# Design review: a helical minibinder against a DUF4440 protein

## The starting design and its seat

The starting design was a 63-residue minibinder of two helices, set against a DUF4440 domain-containing protein from Burkholderiales. All structures and binding effects here are model predictions, not experimental findings.

Target sequence: MNLNLNLNQAIEKLQTLCRQGDAAVLHREMFCADCSINGEGTPVITVGGDLLPMLTDMLKITPHLSIRSVRTVAINEGAAITWLEWTSPPAGGAGDQIAMRSLTAWRKEQDGWRIAADMYGFGPFAGN

Starting binder: MSKKKKKELEKQLKEAEKAYKEMREFAYEAVKKNGDEEIIDEFDKEMKQMLKKQIKMIEEMYE

A model of the two together, with the target as the first chain:
């Protein structure tokens, strides 16, 4: 069973949609209807709440976002957890690289993998 | 702090804790299947650091 391959394709789709810059498409395609996002910079945000404004702001700040999975753990055929590192040059192209890390829970829905929950922080995971 | 602000602060802190616990439960499912307790410990340690900084930010919003 190609669970890791299909999840890698979902991560590539996530990166592609982030770079395309359409927050509504990103939201619809990559996030579960009941998704919550929780992290160092914001209160808890649910998909039924203010997720779209958050995604809009993220896409403005990080127009050339790259996403790398540091670790992927399959729970079962329809659920997985990834350690993602997110990087981008700043929007103006000058200055230090923006870096974030997330612990992302994925659920496979009928038409693909979507993010079910995400907890994030600033900077990369602690170095190996 | 007003009574209304205190109630909203408590709600936001409770929601952050709930989100942390739900994500932790996801990670425990992986341990049951794969048996790698070191991965779950690393996962939980990282989430606790993120939660601590999130709680500080939430409290500052209501000061």
């Amino acid at each position: 069973m190609n669970l890791n391959l299909n999840l890698n394709q979902a991560i590539e789709k996530l990166q592609t949609l982030c770079r395309q810059g359409d927050a509504a498409v990103l939201h619809r395609e990559m996030f579960c209807a009941d998704c919550s996002i929780n992290g160092e910079g914001t209160p808890v945000i649910t998909v039924g709440g203010d997720l779209l404004p958050m995604l809009t702001d993220m896409l403005k700040i990080t127009p050339h976002l790259s996403i790398r999975s540091v670790r992927t753990v399959a729970i079962n055929e329809g659920a997985a957890i990834t350690w993602l590192e997110w990087t981008s040059p700043p929007a103006g192209g000058a200055g230090d690289q923006i870096a974030m890390r997330s612990l992302t829970a994925w659920r496979k829905e009928q038409d693909g993998w979507r993010i079910a929950a995400d907890m994030y922080g600033f900077g990369p995971f602690a170095g190996n | 702090m007003s009574k209304k602000k205190k109630k909203e602060l408590e709600k936001q802190l409770k929601e952050a804790e709930k989100a942390y616990k739900e994500m932790r439960e996801f990670a425990y499912e992986a341990v049951k299947k794969n048996g790698d307790e070191e991965i779950i410990d690393e996962f939980d340690k990282e989430m606790k650091q993120m939660l601590k900084k999130q709680i500080k930010m939430i409290e500052e919003m209501y000061e």

The binder lay across the target's strands. Its Met23 and Phe26 on helix 1, with Phe43, Met47 and Met50 on helix 2, covered a hydrophobic face that included target Ile81, Leu103, Ala105 and Met119. Binder Glu42 and Glu46 formed salt bridges with target Arg71 and Arg101, and the end of helix 2 followed the target loop from Glu40 to Pro43. Each step was compared with the baseline, the best design up to that point.

## Around target Asn38

Step 1 was A16L+E29L+E42Q+Q54L. Ala16 had grazed target Asn38 and Val44, and Glu29 target Ile75. Glu42 had paired with target Arg71, while Gln54 hydrogen-bonded to target Asn38. With these swaps, the binder was predicted to bind far less tightly. No reliable pose emerged. Lost polar bonds or crowding at position 16 could have been responsible.

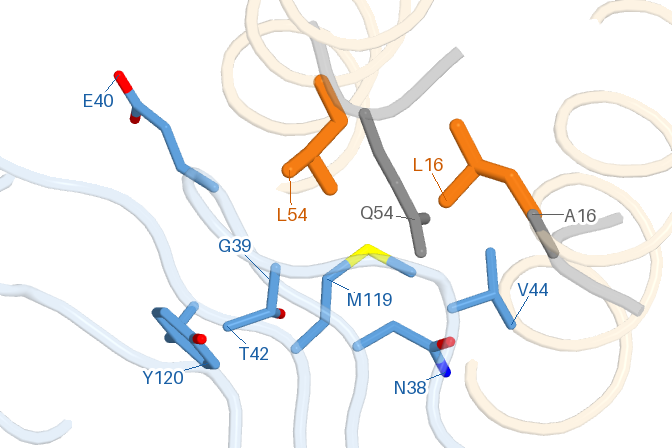
Q54L and A16L near target Asn38, Gly39 and Val44, with old side chains gray, new ones orange and target residues blue. Throughout, dashed lines are the polar contacts of just the one model drawn; only those that persist from model to model count as bonds in the text.

Step 2, A19Q+Q54M, replaced Ala19, which had brushed target Asn38, and Gln54, which bonded to it. Under this pair, computed affinity went down sharply. The binder again had no dependable placement. Methionine cannot reproduce the amide's hydrogen bonding, and glutamine may have been too long for position 19.

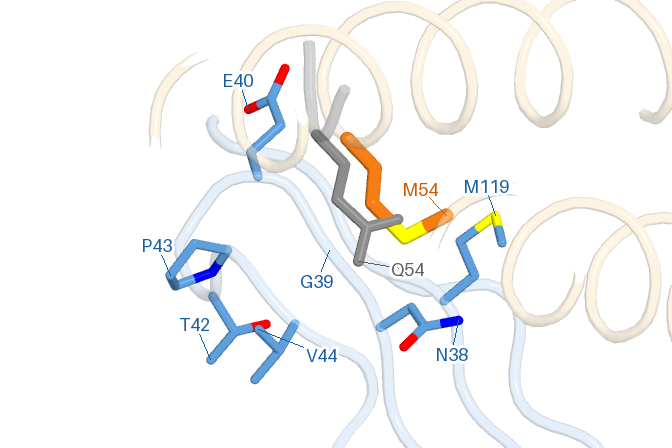
Q54M beside target Asn38, Gly39 and Glu40.

## Helix 2 and its neighbours

Step 3, M47L, changed a residue resting on target Leu103 and Met119. Bearing this swap, the binder was predicted to bind more strongly, and it became the baseline. Leucine kept both partners, and being less flexible, it may have filled the space at lower cost. Elsewhere some contacts lapsed, including the salt bridge from Lys53 to target Glu40.

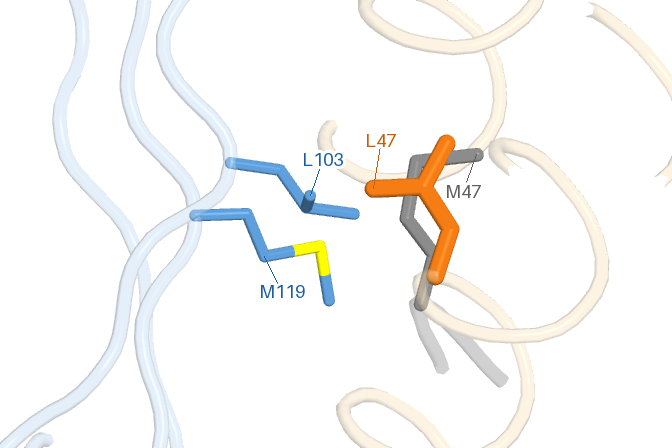
M47L against target Leu103 and Met119.

Step 4 was K53Y. Lys53 had lain against target Glu40, close to the like charge of target Arg101. With tyrosine, the binder appeared in the model to bind less tightly. The ring still met Glu40, so a positive charge beside that acid was perhaps worth more than relief from Arg101.

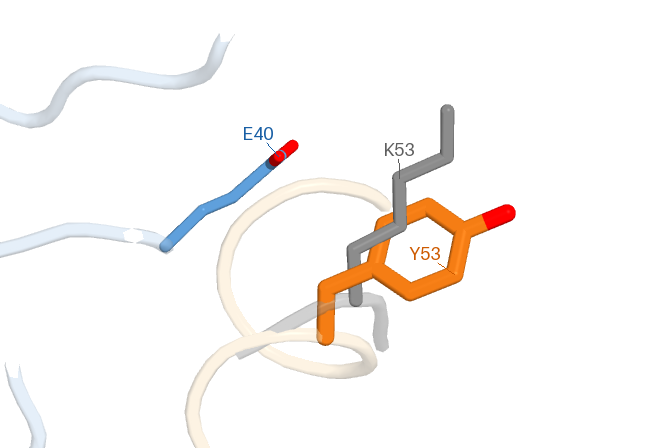
K53Y next to target Glu40.

Step 5 combined A16L+K33D+E42F+K53Q. Ala16 and Lys33 had only skimmed target Asn38 and Asn76, respectively; Glu42 had bridged to target Arg71, and Lys53 had met target Glu40. Predicted affinity fell steeply, with no trustworthy pose. As in step 1, position 16 grew and the Arg71 pairing was removed, leaving both under suspicion.

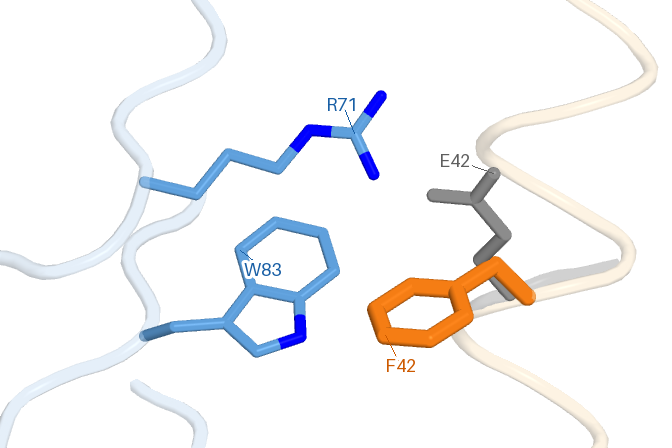
E42F by target Arg71 and Trp83, with the variant laid onto the earlier design's pose.

Step 6 was E46V+M50Q. Glu46 had formed a salt bridge with target Arg101, and Met50 had spread over target residues including Leu103, Met119 and Tyr120. Bearing both swaps, the binder was expected to bind far less strongly. The complex could not be placed with confidence. The pair removed a charge partner and put an amide on a hydrophobic patch, either of which was plausibly costly.

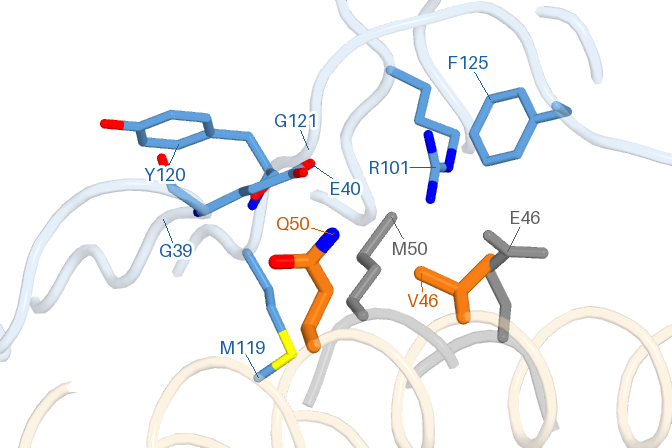
M50Q and E46V near target Arg101, Met119 and Phe125.

Step 7 was Q12K+Y20Q+K53V+M61F. Gln12 and Met61 had leaned on target Pro43, Tyr20 had grazed target Met119, and Lys53 had met target Glu40. With this set, modelled binding was less tight. Lys12 and Phe61 made only glancing contact, Gln20 made no lasting one, and Val53 stayed on Glu40. Thinner packing and the lost charge at position 53 may both have contributed.

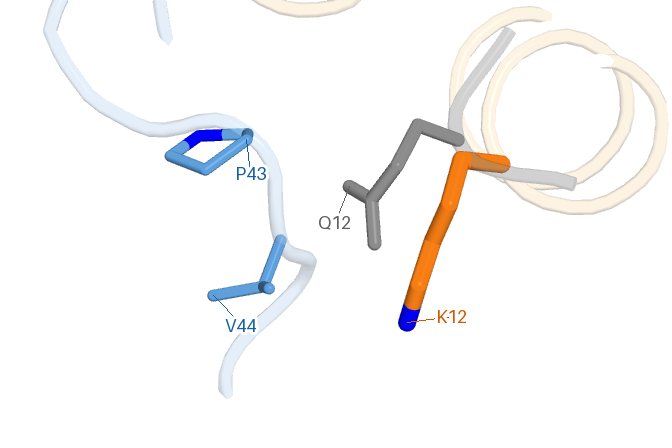
Q12K beside target Pro43 and Val44.

Step 8, M50I+Q54T, altered Met50's broad footprint around target Leu103 and Gln54's hydrogen bonds to target Asn38 and the backbone of Gly39 and Thr42. Computed affinity went down. Ile50 retained target Leu103, Met119 and Tyr120, but Thr54 hardly reached its neighbours and made none of those bonds. Threonine was probably too short, though isoleucine's poorer fit to a helix may also have counted.

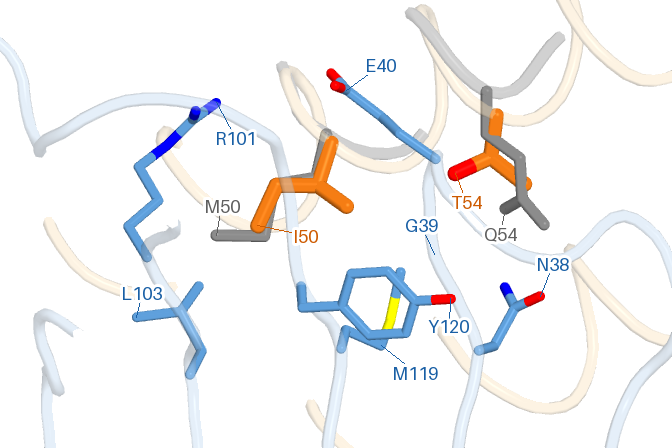
M50I and Q54T among target Asn38, Gly39, Leu103 and Met119.

Step 9, L47E, revisited the leucine on target Leu103 and Met119. Bearing glutamate, the binder was predicted to bind less strongly. Glu47 kept only Met119. A new hydrogen bond from Gln49 to target Arg101 was among the gains elsewhere, but these apparently could not offset a charge on the hydrophobic face.

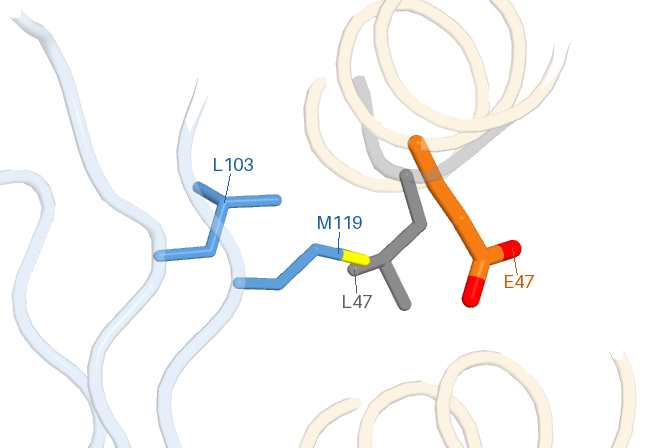
L47E over target Leu103 and Met119.

Step 10 was M50L+M57F. Met50 had covered the patch around target Leu103 and Met119, and Met57 had lain on target Glu40 and Gly41. With this pair, the binder appeared to bind more tightly in the model, and both swaps entered the baseline. Phe57 settled on target Gly41 and Thr42, where a flat ring may suit the exposed backbone. Leu50 touched the same residues as Ile50 had, so its contacts alone did not explain the gain.

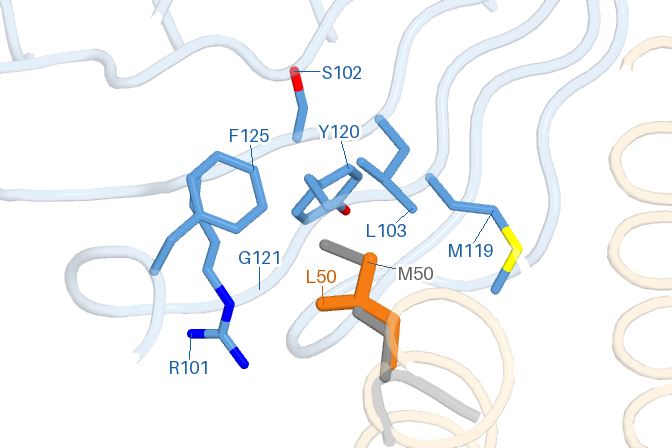
M50L among target Arg101, Leu103, Met119 and Tyr120.

Step 11 was Q12N+F43M. Gln12 had brushed target Pro43 and Val44, while Phe43 had sat against target Ile81, Trp83 and Leu103. Predicted affinity went down. Asn12 gained a hydrogen bond to the backbone of target Pro43, but Met43 lost Leu103, suggesting that the aromatic ring filled this site better.

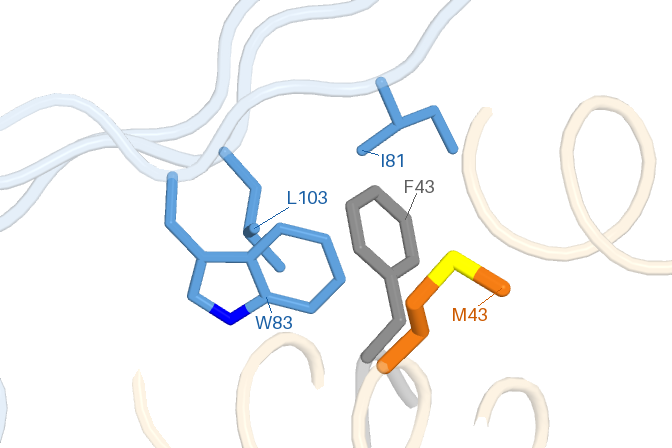
F43M against target Ile81, Trp83 and Leu103.

## Helix 1 and its neighbours

Step 12, E15Q, neutralized a residue lying on target Val44. The binder's predicted strength of binding was about unchanged, and the baseline stood. Gln15 shifted to target Ile45, and the charge seemed to matter little.

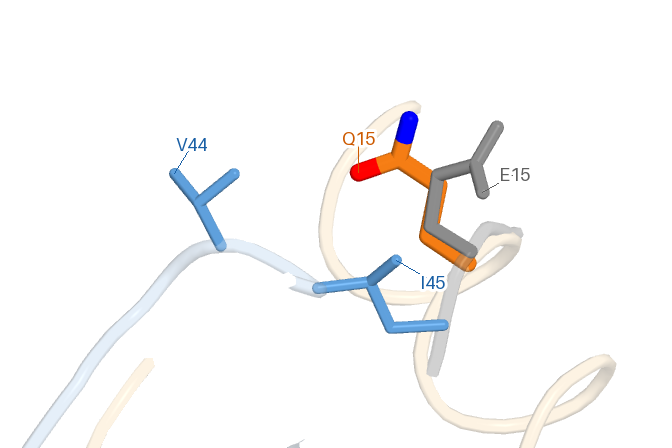
E15Q near target Val44 and Ile45.

Step 13 was A16Y+N34W. Ala16 had lightly touched target Asn38 and Val44, and Asn34 target Ala74 and Ile75. With these rings, the binder was predicted to bind far less tightly. No credible pose was found. Every enlargement of Ala16 had fared badly, consistent with a cramped site, although it was never changed alone.

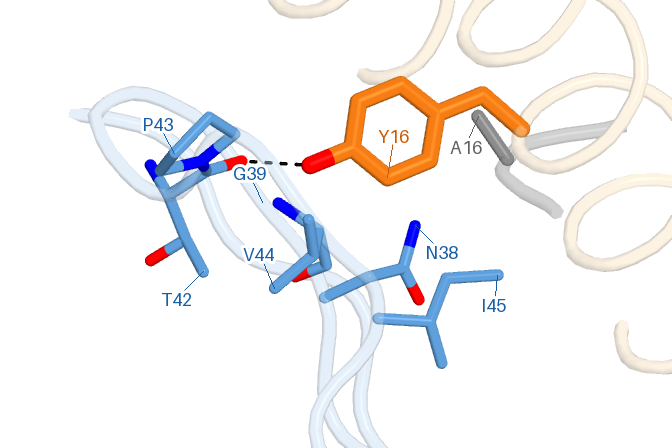
A16Y near target Asn38, Pro43 and Val44.

Step 14, E15Q+A19S, changed Glu15 on target Val44 and Ala19 at the edge of target Asn38. Computed affinity held roughly steady, so neither swap was kept. Gln15 lay on target Val44 and Thr46, and Ser19 hydrogen-bonded to Asn38. The small hydroxyl fitted, but its bond may only have repaid the cost of shedding water.

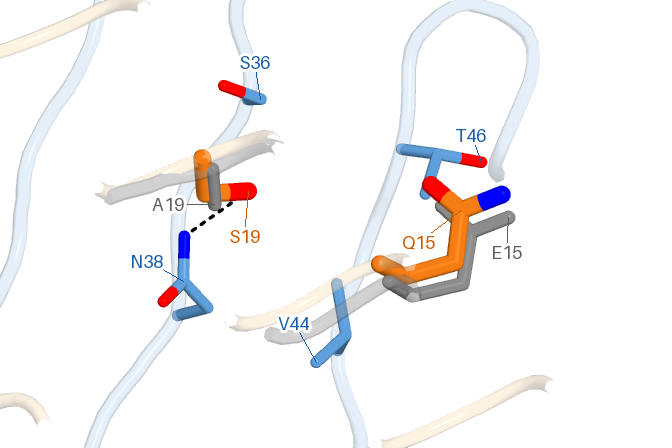
A19S and E15Q beside target Ser36, Asn38, Val44 and Thr46.

Step 15 was E15S+F26D. Glu15 had rested on target Val44, and Phe26 on target Ile75, Ala79, Ile81 and Ala105. Bearing these swaps, the binder was expected to bind much less strongly, and its placement became uncertain. Since position 15 had tolerated glutamine, the likelier cause was a short acid replacing the ring in a hydrophobic pocket.

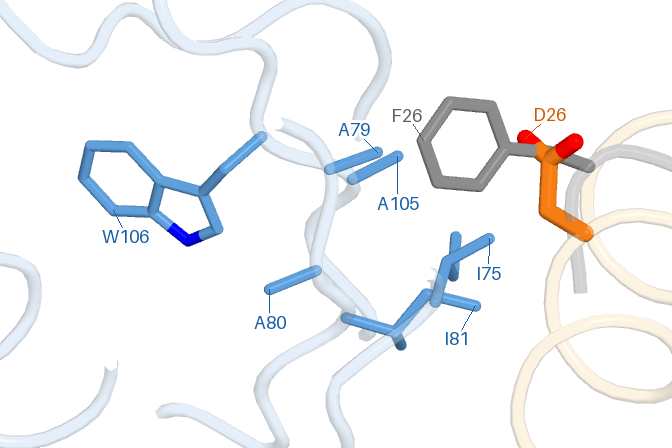
F26D among target Ile75, Ala79, Ile81 and Ala105.

Step 16 was E15Q+A19S+E22I+M23L. Glu15 had met target Val44, Ala19 had grazed target Asn38, and Glu22 had lacked a steady partner. Met23 had covered target Leu103, Thr104, Ala117 and Met119. With this set, modelled binding was tighter, and all four swaps joined the baseline. Ser19 bonded to target Ser36 and Asn38, Ile22 reached Ala117, and Leu23 traded Leu103 for target Ala105 and Asp118. Gln54 moved its hydrogen bond from Asn38 to the neighbouring target backbone. Because E15Q+A19S had been neutral, the gain probably depended on Ile22, Leu23 or both, perhaps helped by Ser19.

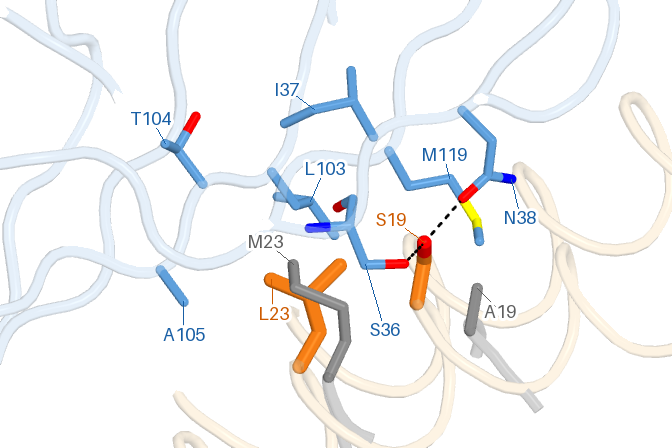
M23L and A19S near target Ser36, Asn38, Ala105 and Met119.

## The turn between the helices and its surroundings

Step 17 was A30M+D36H+F43D+K53D. Ala30 and Asp36 had skimmed target Val73, with Ala30 also near target Ile75. Phe43 had covered target Ile81, Trp83 and Leu103, and Lys53 had met target Glu40. Predicted affinity plunged, leaving no reliable pose. Asp43 put charge on the hydrophobic face, Asp53 likely faced another acid, and Met30 may have been crowded; these effects could not be separated.

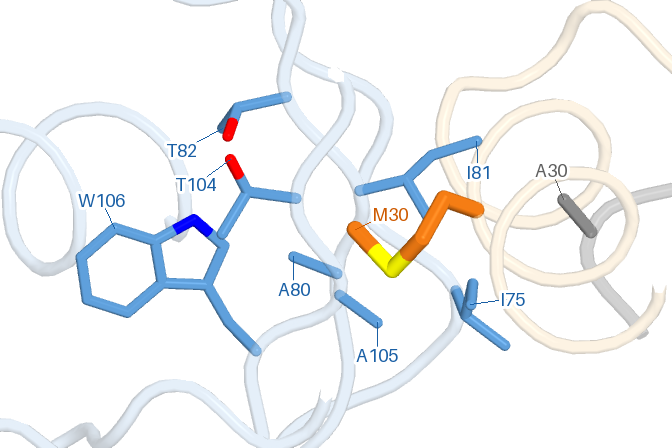
A30M near target Ile75 and Ile81, with the variant laid onto the earlier design's pose.

Step 18, V31A+E37Q, changed two residues without lasting target contact. Bearing them, the binder was predicted to bind more strongly, and both were kept. Neither new residue engaged the target. Nearby, Ala30, Lys33 and Ile39 gained contact with target Ile81, Ile75 and Val73, respectively, while Ile22 left target Ala117 and Ser19 loosened against target Ser36. The turn may have settled differently, but the contacts gave no direct explanation.

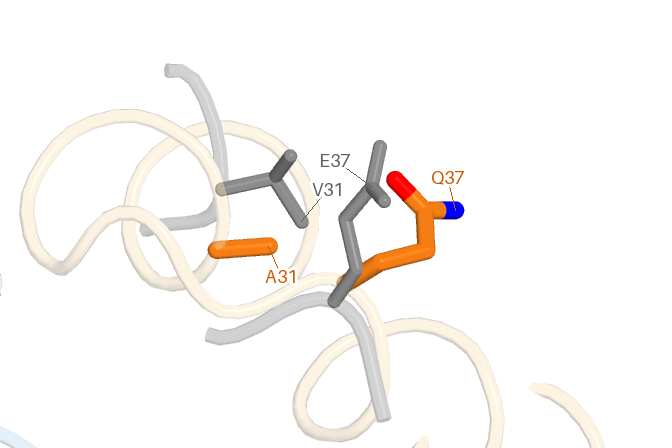
V31A and E37Q, with no target residue close enough to be drawn.

## The resulting design

The best design overall came from step 18 and carried E15Q+A19S+E22I+M23L+V31A+E37Q+M47L+M50L+M57F. It was predicted to bind far better than the start, with a confidently modelled interface.

Final binder: MSKKKKKELEKQLKQAEKSYKILREFAYEAAKKNGDQEIIDEFDKELKQLLKKQIKFIEEMYE

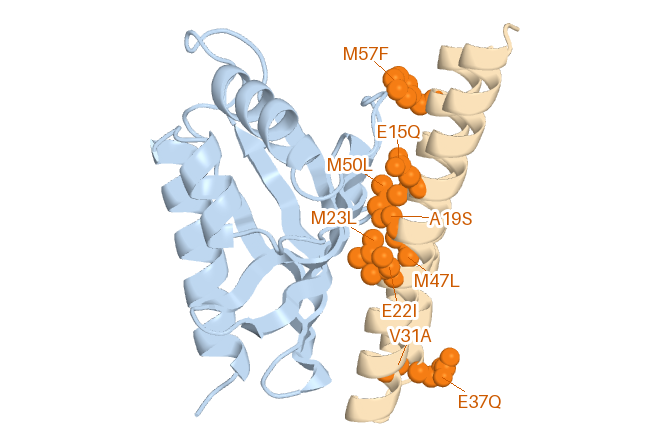
The final complex, with the target pale blue, the binder pale orange and side chains that differ from the start as orange spheres.

## What this target wants

The predictions favored a hydrophobic centre: binder Phe26 and Phe43 over target Ile75, Ile81 and Trp83, with leucines at 23, 47 and 50 around target Leu103 and Met119. Binder Phe57 lay along the target loop at Gly41 to Pro43. Of these, only Leu47 was tested alone.

At the rim, they favored binder Glu46 against target Arg101, Lys53 beside target Glu40, and Gln54 reaching target Asn38 and the adjoining backbone. Small residues suited binder positions 16 and 19, while position 15 accepted glutamate or glutamine.

The predictions argued against acids at binder positions 26, 43 and 47, a polar residue at 50, bulk at 16, and replacing Lys53 or Gln54. Most of that evidence came from combined swaps. Extra hydrogen bonds did not reliably improve predicted binding, whereas every improved design kept the centre hydrophobic.